User: How does a nanobody grip a helical surface where greasy side chains lie between charged ones? The target is a response regulator receiver protein from Burkholderiales.

Target sequence: MHERVMLVDDNDADLLFTEIVLRARGIAGEVLTFDTARCALDHLADRTKPRVSLILLDINMPEMDGFAFLAAWEGLRTQWPDAPPVVMLTSSPDPADRARALAHASVRAYLVKPLDDASARSLLDVTR

Starting nanobody: EVQLVESGGGLVQPGRSLTLSCAASGFTVSTYIMGWYRQAPGKQRELVAAIYGDLSMAADSVKGRFTISRDNAKNSIYLQMNSLRPEDTALYYCAAVDRRSSGGPYWGQGTQVTVSS

Predicted complex (target, then binder):
């Protein structure tokens, strides 16, 4: 079980649904939800905030999308000896988006919404 | 039109139990994500419990004490609140979210729960 999972997604329904699955299936002990990439990055940059063990990241978000988040996170994560991995959780089935996301060292998997039971359980295998 | 009407709030002593009800109209509760939120004075509104399909959860602060349930025949959801504490004092809201829609949550007007000696 991941102790604390960060969800980054501008869709309120997807945030709530994903949180329900993660908690009900015992994948996450605590879930933090952010509806903007900027707020999520601010949390990660603030050393007084609770540590995160996994990031679930959407691509399509206004102002700062998931790829812009990844670029910023790659720079920021160098300050953390145990930085959390990123798993993409997105509505995009586009192979180009998948390839682009997985080219980032922090990205360990690419999941297409909705988060079903098999995909949710696969998150237990994702480690630092 | 979507409407959510909460009931069952009141003044109770610490350690006692209370059941909140939310009657829904304008949609079928089994097809929406349904939740209970609460807002204490000076604090942000927080998720307490949610239910969708056969999945349900409760926030860590109330896990083991509060249980959400759904009655499809009455088109209603409930929050069973056991072992109430003064910090559970808040205005409790029923919320409905259409998973397929980008629209914001639908909210009820809320029902007050006060836990005090």
């Amino acid at each position: 079980m991941h102790e604390r999972v960060m969800l980054v997604d501008d869709n309120d329904a997807d945030l709530l649904f994903t949180e329900i699955v993660l908690r009900a299936r015992g994948i996450a002990g605590e879930v933090l939800t952010f509806d903007t990439a900027r707020c999520a990055l601010d949390h990660l940059a603030d050393r007084t905030k609770p540590r995160v063990s996994l990031i679930l990241l959407d691509i399509n978000m206004p102002e700062m999308d998931g790829f812009a988040f990844l670029a910023a996170w790659e720079g920021l994560r160098t300050q953390w000896p145990d930085a959390p991995p990123v798993v993409m959780l997105t509505s995009s089935p586009d192979p180009a988006d998948r390839a682009r996301a997985l080219a980032h060292a922090s990205v360990r998997a690419y999941l297409v919404k909705p988060l079903d039971d098999a995909s949710a359980r696969s998150l237990l295998d994702v480690t630092r | 039109e979507v409407q959510l009407v909460e009931s069952g709030g009141g003044l109770v002593q610490p350690g006692r139990s209370l059941t909140l009800s939310c009657a829904a109209s304008g949609f079928t509760v089994s097809t929406y994500i349904m939740g209970w939120y609460r807002q204490a004075p000076g604090k942000q509104r927080e998720l307490v419990a949610a239910i969708y399909g056969d999945l349900s959860m409760a926030a860590d602060s109330v896990k083991g004490r509060f249980t959400i349930s759904r009655d499809n025949a009455k088109n209603s959801i409930y929050l069973q609140m056991n072992s109430l504490r003064p910090e559970d004092t808040a205005l409790y809201y029923c919320a409905a979210v259409d998973r397929r829609s980008s629209g914001g949550p639908y909210w009820g007007q809320g029902t007050q729960v006060t836990v005090s000696s």

Advisor: It has to cover the nonpolar surface while accommodating the charges. Initially, the binder's CDR loops and framework Leu47 meet target Ala13, Leu16, Phe17, Ile20, Arg23, Ala24 and Arg25. Numbering is sequential along each chain. All structures and binding outcomes here are predictions, with no measurements behind them.

User: Binder Val97 rests on target Ala13 and Leu16, and binder Arg99 on target Phe17. Does changing Val97 to Tyr and Arg99 to Leu in CDR3 improve binding, or is it a liability?

Advisor: It greatly improves predicted binding, and this mutant becomes the incumbent, the design to build on. Tyr97 keeps valine's contacts and adds target Asp12, while Leu99 meets target Ala13 and Phe17. Binder Ile33 and Ala50 also gain target Ala13 and Leu16, respectively. Broader nonpolar coverage probably helps, though neither substitution can be credited alone.

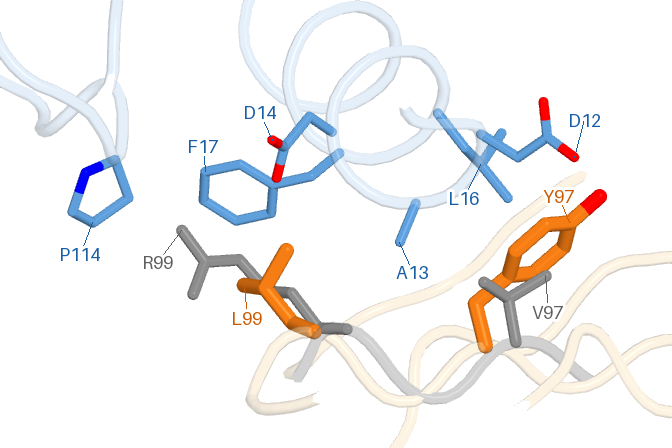
Val97 to Tyr and Arg99 to Leu near target Asp12, Ala13, Leu16 and Phe17, with old side chains gray, new ones orange and target residues blue. The close-ups each come from a single predicted structure, whose polar contacts are dashed; the text follows the consensus of the predictions, so the two can differ.

User: Binder Ala58 in CDR2 grazes target Arg23, and Pro105 in CDR3 grazes target Asp12. Is the mutant with Ala58 to Glu and Pro105 to Asn a stronger binder than the incumbent?

Advisor: No, it is predicted to be equivalent, so the incumbent stays. Glu58 makes a backbone hydrogen bond to Arg23, and Asn105 hydrogen-bonds to Asp12. These may merely replace bonds to water.

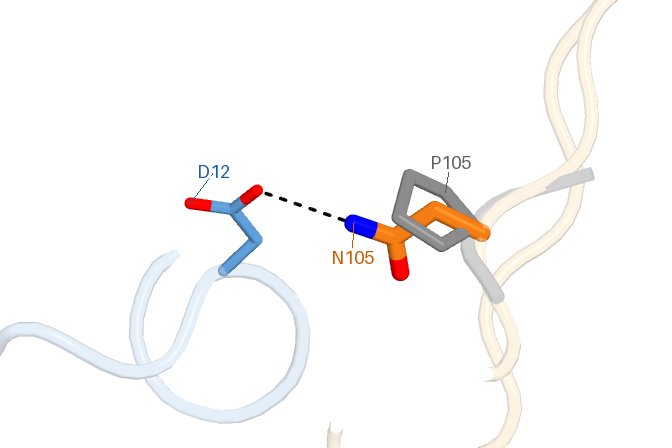
Pro105 to Asn beside target Asp12.

User: Ile33 in CDR1 contacts target Ala13, Leu16 and Phe17; Ala50 in CDR2, target Leu16 and Ile20; binder Leu99, target Ala13 and Phe17. What would you expect from Ile33 to Pro, Ala50 to Arg and Leu99 to Phe?

Advisor: Expect much weaker binding, likely. No reliable bound arrangement emerges. Arginine may crowd a nonpolar spot and proline may distort CDR1, but their effects cannot be separated.

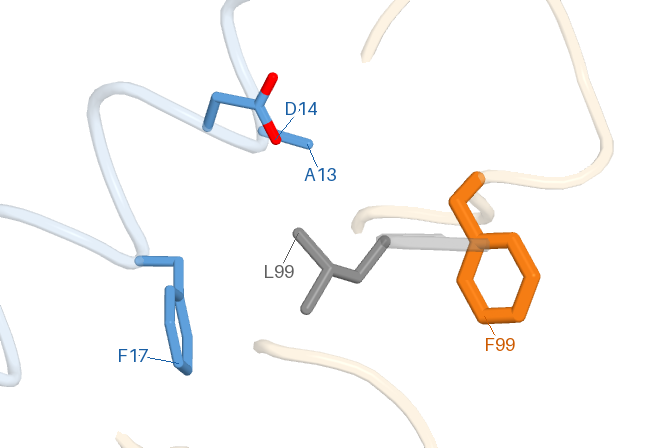
Leu99 to Phe, overlaid on the earlier pose, near target Ala13, Asp14 and Phe17.

User: Should Ile33 to Met, Tyr52 to Phe and Asp98 to Glu go into the affinity-maturation round? Ile33 has those same contacts, Tyr52 in CDR2 lies against target Phe17, and Asp98 in CDR3 has no lasting partner.

Advisor: Optional; predicted binding seems unaffected, and they are not kept. Met33 adds target Ile20, Phe52 retains Phe17 and Glu98 stays unengaged. Binder Leu99 loses target Ala13 and Phe17, so gains and losses may cancel.

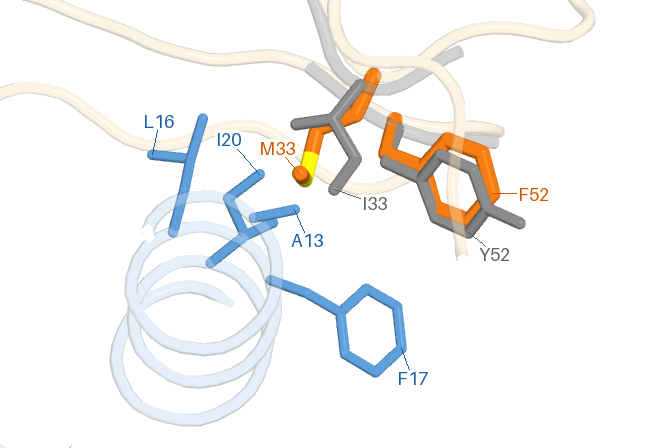
Ile33 to Met and Tyr52 to Phe near target Ala13, Leu16, Phe17 and Ile20.

User: Met57 in CDR2 lies across target Ile20 and Arg23, and binder Tyr97 covers target Asp12, Ala13 and Leu16. What is the expected outcome of Met57 to Asp with Tyr97 to His?

Advisor: Probably diminished binding. Asp57 forms a salt bridge with Arg23 but loses Ile20, His97 loses Asp12, and binder Lys63 now sits near the like-charged Arg23. The new ion pair apparently cannot repay those costs.

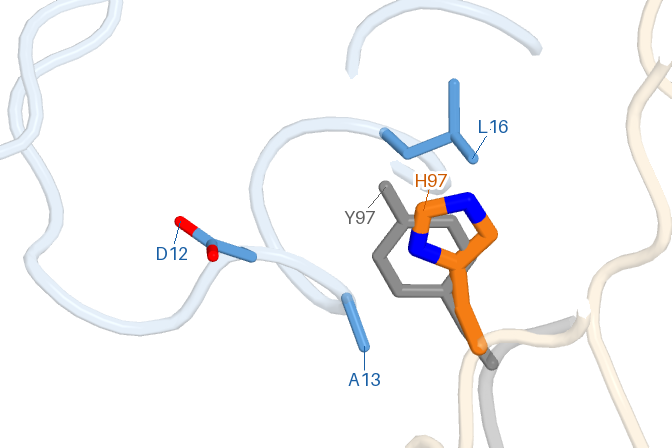
Tyr97 to His beside target Asp12, Ala13 and Leu16.

User: With binder Tyr52 on target Phe17 and Tyr97 placed as before, does the mutant with Tyr52 to Asn and Tyr97 to Ile bind less or more avidly than the incumbent?

Advisor: Far less avidly, by prediction, with no trustworthy placement on the target. Isoleucine may lack the reach of Tyr97, though the asparagine could contribute too.

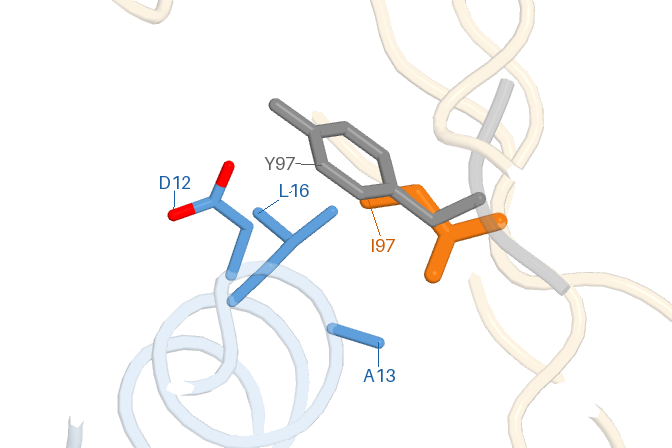
Tyr97 to Ile beside target Asp12, Ala13 and Leu16.

User: Does combining Tyr52 to Ser, Leu99 to Pro and Pro105 to Ala improve binding, or is it a liability? On the target, Tyr52 contacts Phe17, Leu99 contacts Ala13 and Phe17, and Pro105 skims Asp12.

Advisor: It improves predicted binding, and all three pass into the new incumbent. Ser52 still meets Phe17, Pro99 only brushes Ala13, and Ala105 has no stable contact. Binder Ile33 loses target Phe17, and binder Leu55 loses target Arg25. The contacts do not explain the gain; perhaps relocating the proline favors a useful CDR3 shape.

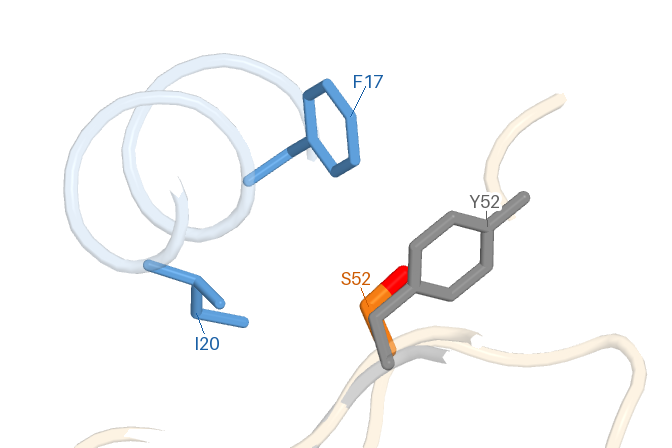
Tyr52 to Ser near target Phe17 and Ile20.

User: In CDR3, Ser101 and Ser102 brush target Asn11, and Gly104 brushes target Asp12. Is the mutant with Ser101 to Met, Ser102 to Leu and Gly104 to Ala stronger than the incumbent?

Advisor: No, it is computed to be much weaker. Both larger side chains merely graze Asn11, Met101 also grazes target Ala13, and Ala104 makes no lasting contact. Such small shifts explain little; exposed greasy groups or lost glycine flexibility might matter.

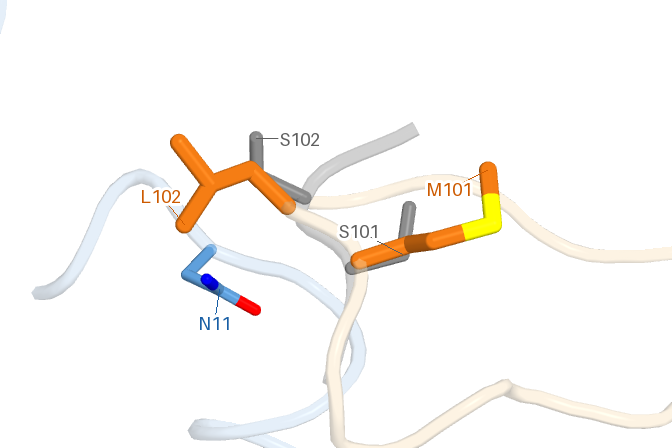
Ser101 to Met and Ser102 to Leu near target Asn11.

User: In CDR2, Ile51 hardly reaches target Ile20, while Leu55 sits against target Val21 and Ala24. What would you expect from Ile51 to Trp and Leu55 to Val?

Advisor: Expect far weaker binding; the complex cannot be modelled reliably. Tryptophan may disturb the loop's support, and the shorter valine may fall short of the helix.

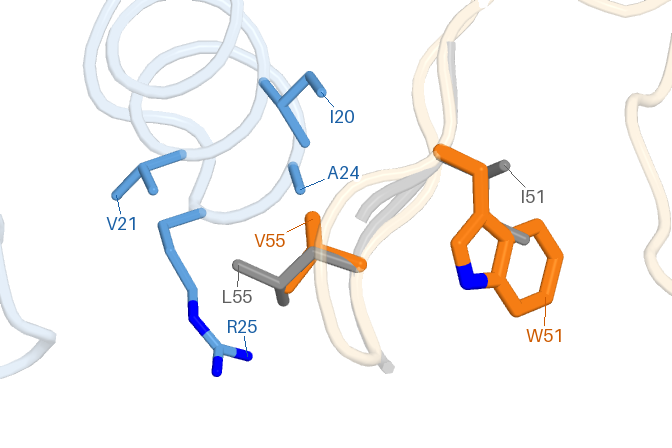
Ile51 to Trp and Leu55 to Val, overlaid on the earlier pose, near target Ile20, Val21 and Ala24.

User: Should Ala50 to Val, Ser52 to Leu and Met57 to Trp go into the maturation round? On the target, Ala50 touches Leu16 and Ile20, Ser52 touches Phe17, and Met57 touches Ile20 and Arg23.

Advisor: No; they seem to undermine predicted binding severely, leaving no convincing fit. All three add bulk to CDR2, so crowding is plausible, although position 52 has already accommodated tyrosine.

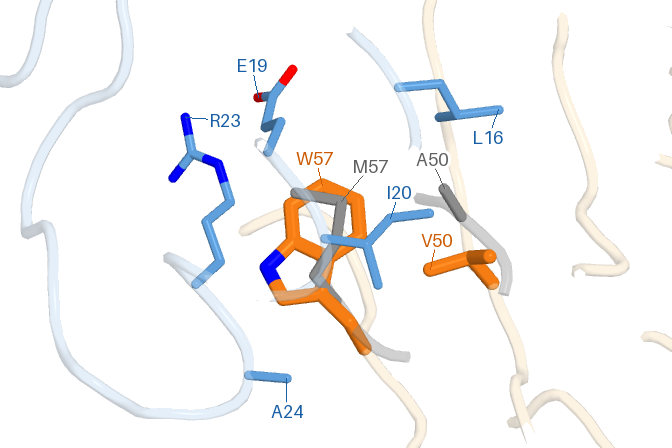
Ala50 to Val and Met57 to Trp near target Leu16, Ile20 and Arg23.

User: Binder Ile33 now rests on target Ala13 and Leu16, and binder Ser101 skims target Asn11. What is the expected outcome of Ile33 to Glu with Ser101 to Arg?

Advisor: Probably greatly diminished binding, with no dependable docking geometry. Burying a carboxylate against nonpolar residues is the likeliest cost, though arginine's share is unknown.

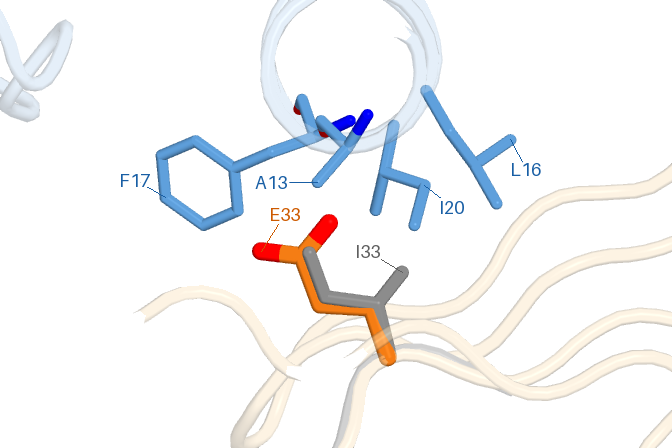
Ile33 to Glu, overlaid on the earlier pose, near target Ala13, Leu16, Phe17 and Ile20.

User: Binder Asp98 and Ser102 lightly touch target Ala13 and Asn11, respectively. Does the mutant with Asp98 to Ser and Ser102 to Asp bind less or more avidly?

Advisor: Less avidly, in the prediction. Both faint contacts persist, so they offer no explanation. Moving the negative charge might alter the loop's preferred shape.

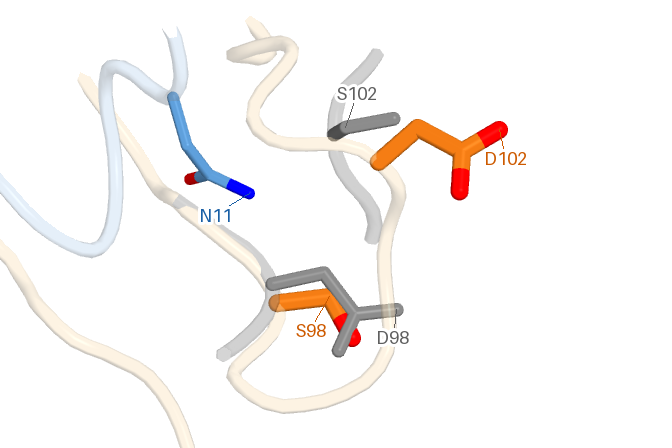
Asp98 to Ser and Ser102 to Asp with target Asn11.

User: Does combining Ser52 to Pro, Met57 to Tyr and Tyr97 to Arg improve binding, or is it a liability? Their respective target partners are Phe17; Ile20 and Arg23; and Asp12, Ala13 and Leu16.

Advisor: It's a large predicted liability, and no credible complex results. Arginine could in principle pair with Asp12, but may cover the neighboring nonpolar surface poorly. Either CDR2 substitution could also spoil the fit.

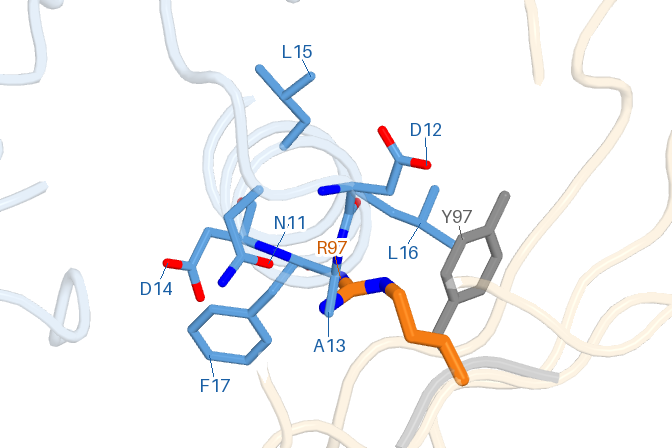
Tyr97 to Arg, overlaid on the earlier pose, near target Asp12, Ala13 and Leu16.

User: Is the mutant with Ile51 to Lys, Leu55 to Phe and Gly104 to Tyr stronger than the incumbent? On the target, Ile51 grazes Ile20, Leu55 contacts Val21 and Ala24, and Gly104 grazes Asp12.

Advisor: No, it is predicted to be far weaker, and its placement is uncertain. Lysine may destabilize a normally inward-facing position, and the two rings may not fit.

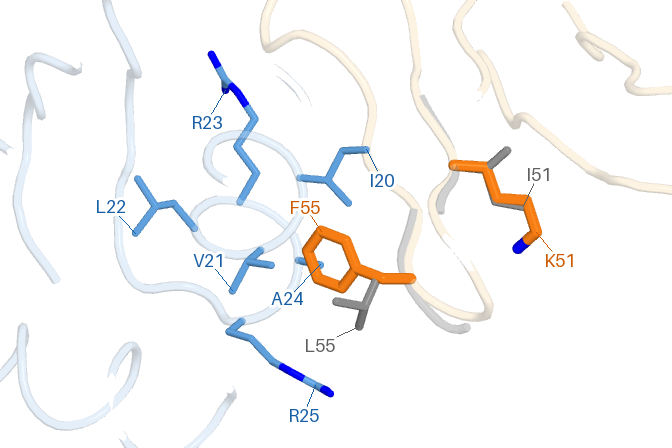
Ile51 to Lys and Leu55 to Phe, overlaid on the earlier pose, near target Ile20, Val21 and Ala24.

User: What would you expect from Ser52 to Gly, Tyr97 to Ile and Ser101 to Ile? On the target, Ser52 meets Phe17, Tyr97 covers Asp12, Ala13 and Leu16, and Ser101 brushes Asn11.

Advisor: Expect much weaker binding, with no well-defined bound position. Every mutant replacing Tyr97 fares worse, suggesting that its ring matters, although none changes it alone.

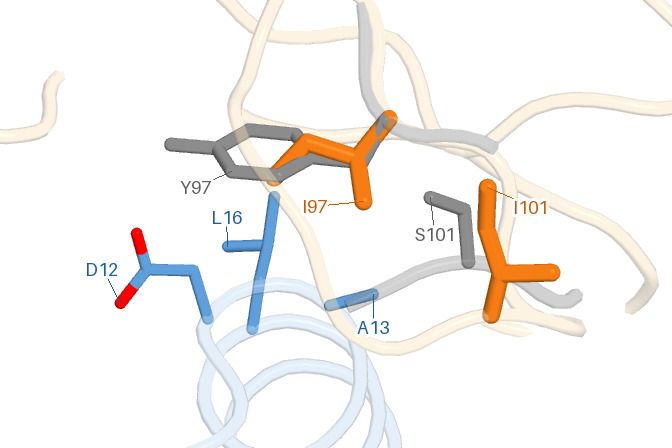
Tyr97 to Ile and Ser101 to Ile with target Asp12, Ala13 and Leu16.

User: Which design comes out best overall?

Advisor: The incumbent carrying Tyr52 to Ser, Val97 to Tyr, Arg99 to Pro and Pro105 to Ala. Its predicted binding is far better than the starting nanobody's, with moderate confidence in the modelled interface.

Final sequence: EVQLVESGGGLVQPGRSLTLSCAASGFTVSTYIMGWYRQAPGKQRELVAAISGDLSMAADSVKGRFTISRDNAKNSIYLQMNSLRPEDTALYYCAAYDPRSSGGAYWGQGTQVTVSS

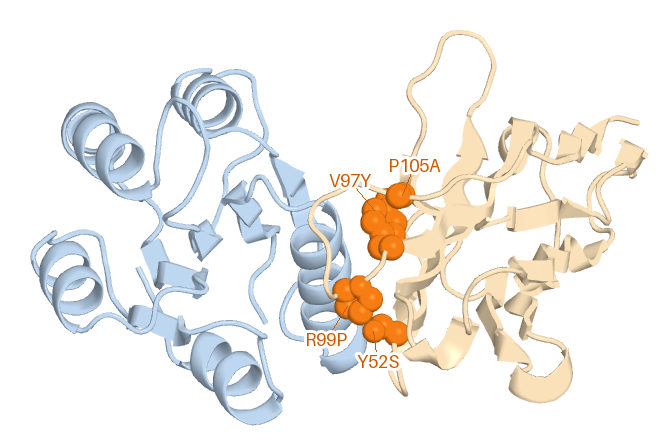
The whole final complex, with the target pale blue, the binder pale orange and side chains that differ from the start as orange spheres.

User: What does this target want from a binder?

Advisor: The predictions favor closely fitted, largely nonpolar cover for its helix. That means binder Tyr97 over target Asp12, Ala13 and Leu16, with the binder's hydrophobic Ile33 and Leu47 and small Ala50 gathered around that same leucine. Farther along, binder Leu55 covers target Val21 and Ala24, and flexible Met57 spans target Ile20 and Arg23. Binder Ser52 suffices beside target Phe17, while framework Asp60 supplies a salt bridge to Arg23.

They disfavor combinations that put charge into the nonpolar contacts, enlarge the snug CDR2 residues, replace binder Ile51 or Tyr97, or make the CDR3 tip greasy. Extra polar contacts need not bring a gain. Because the substitutions come in groups, each single-position preference remains an inference.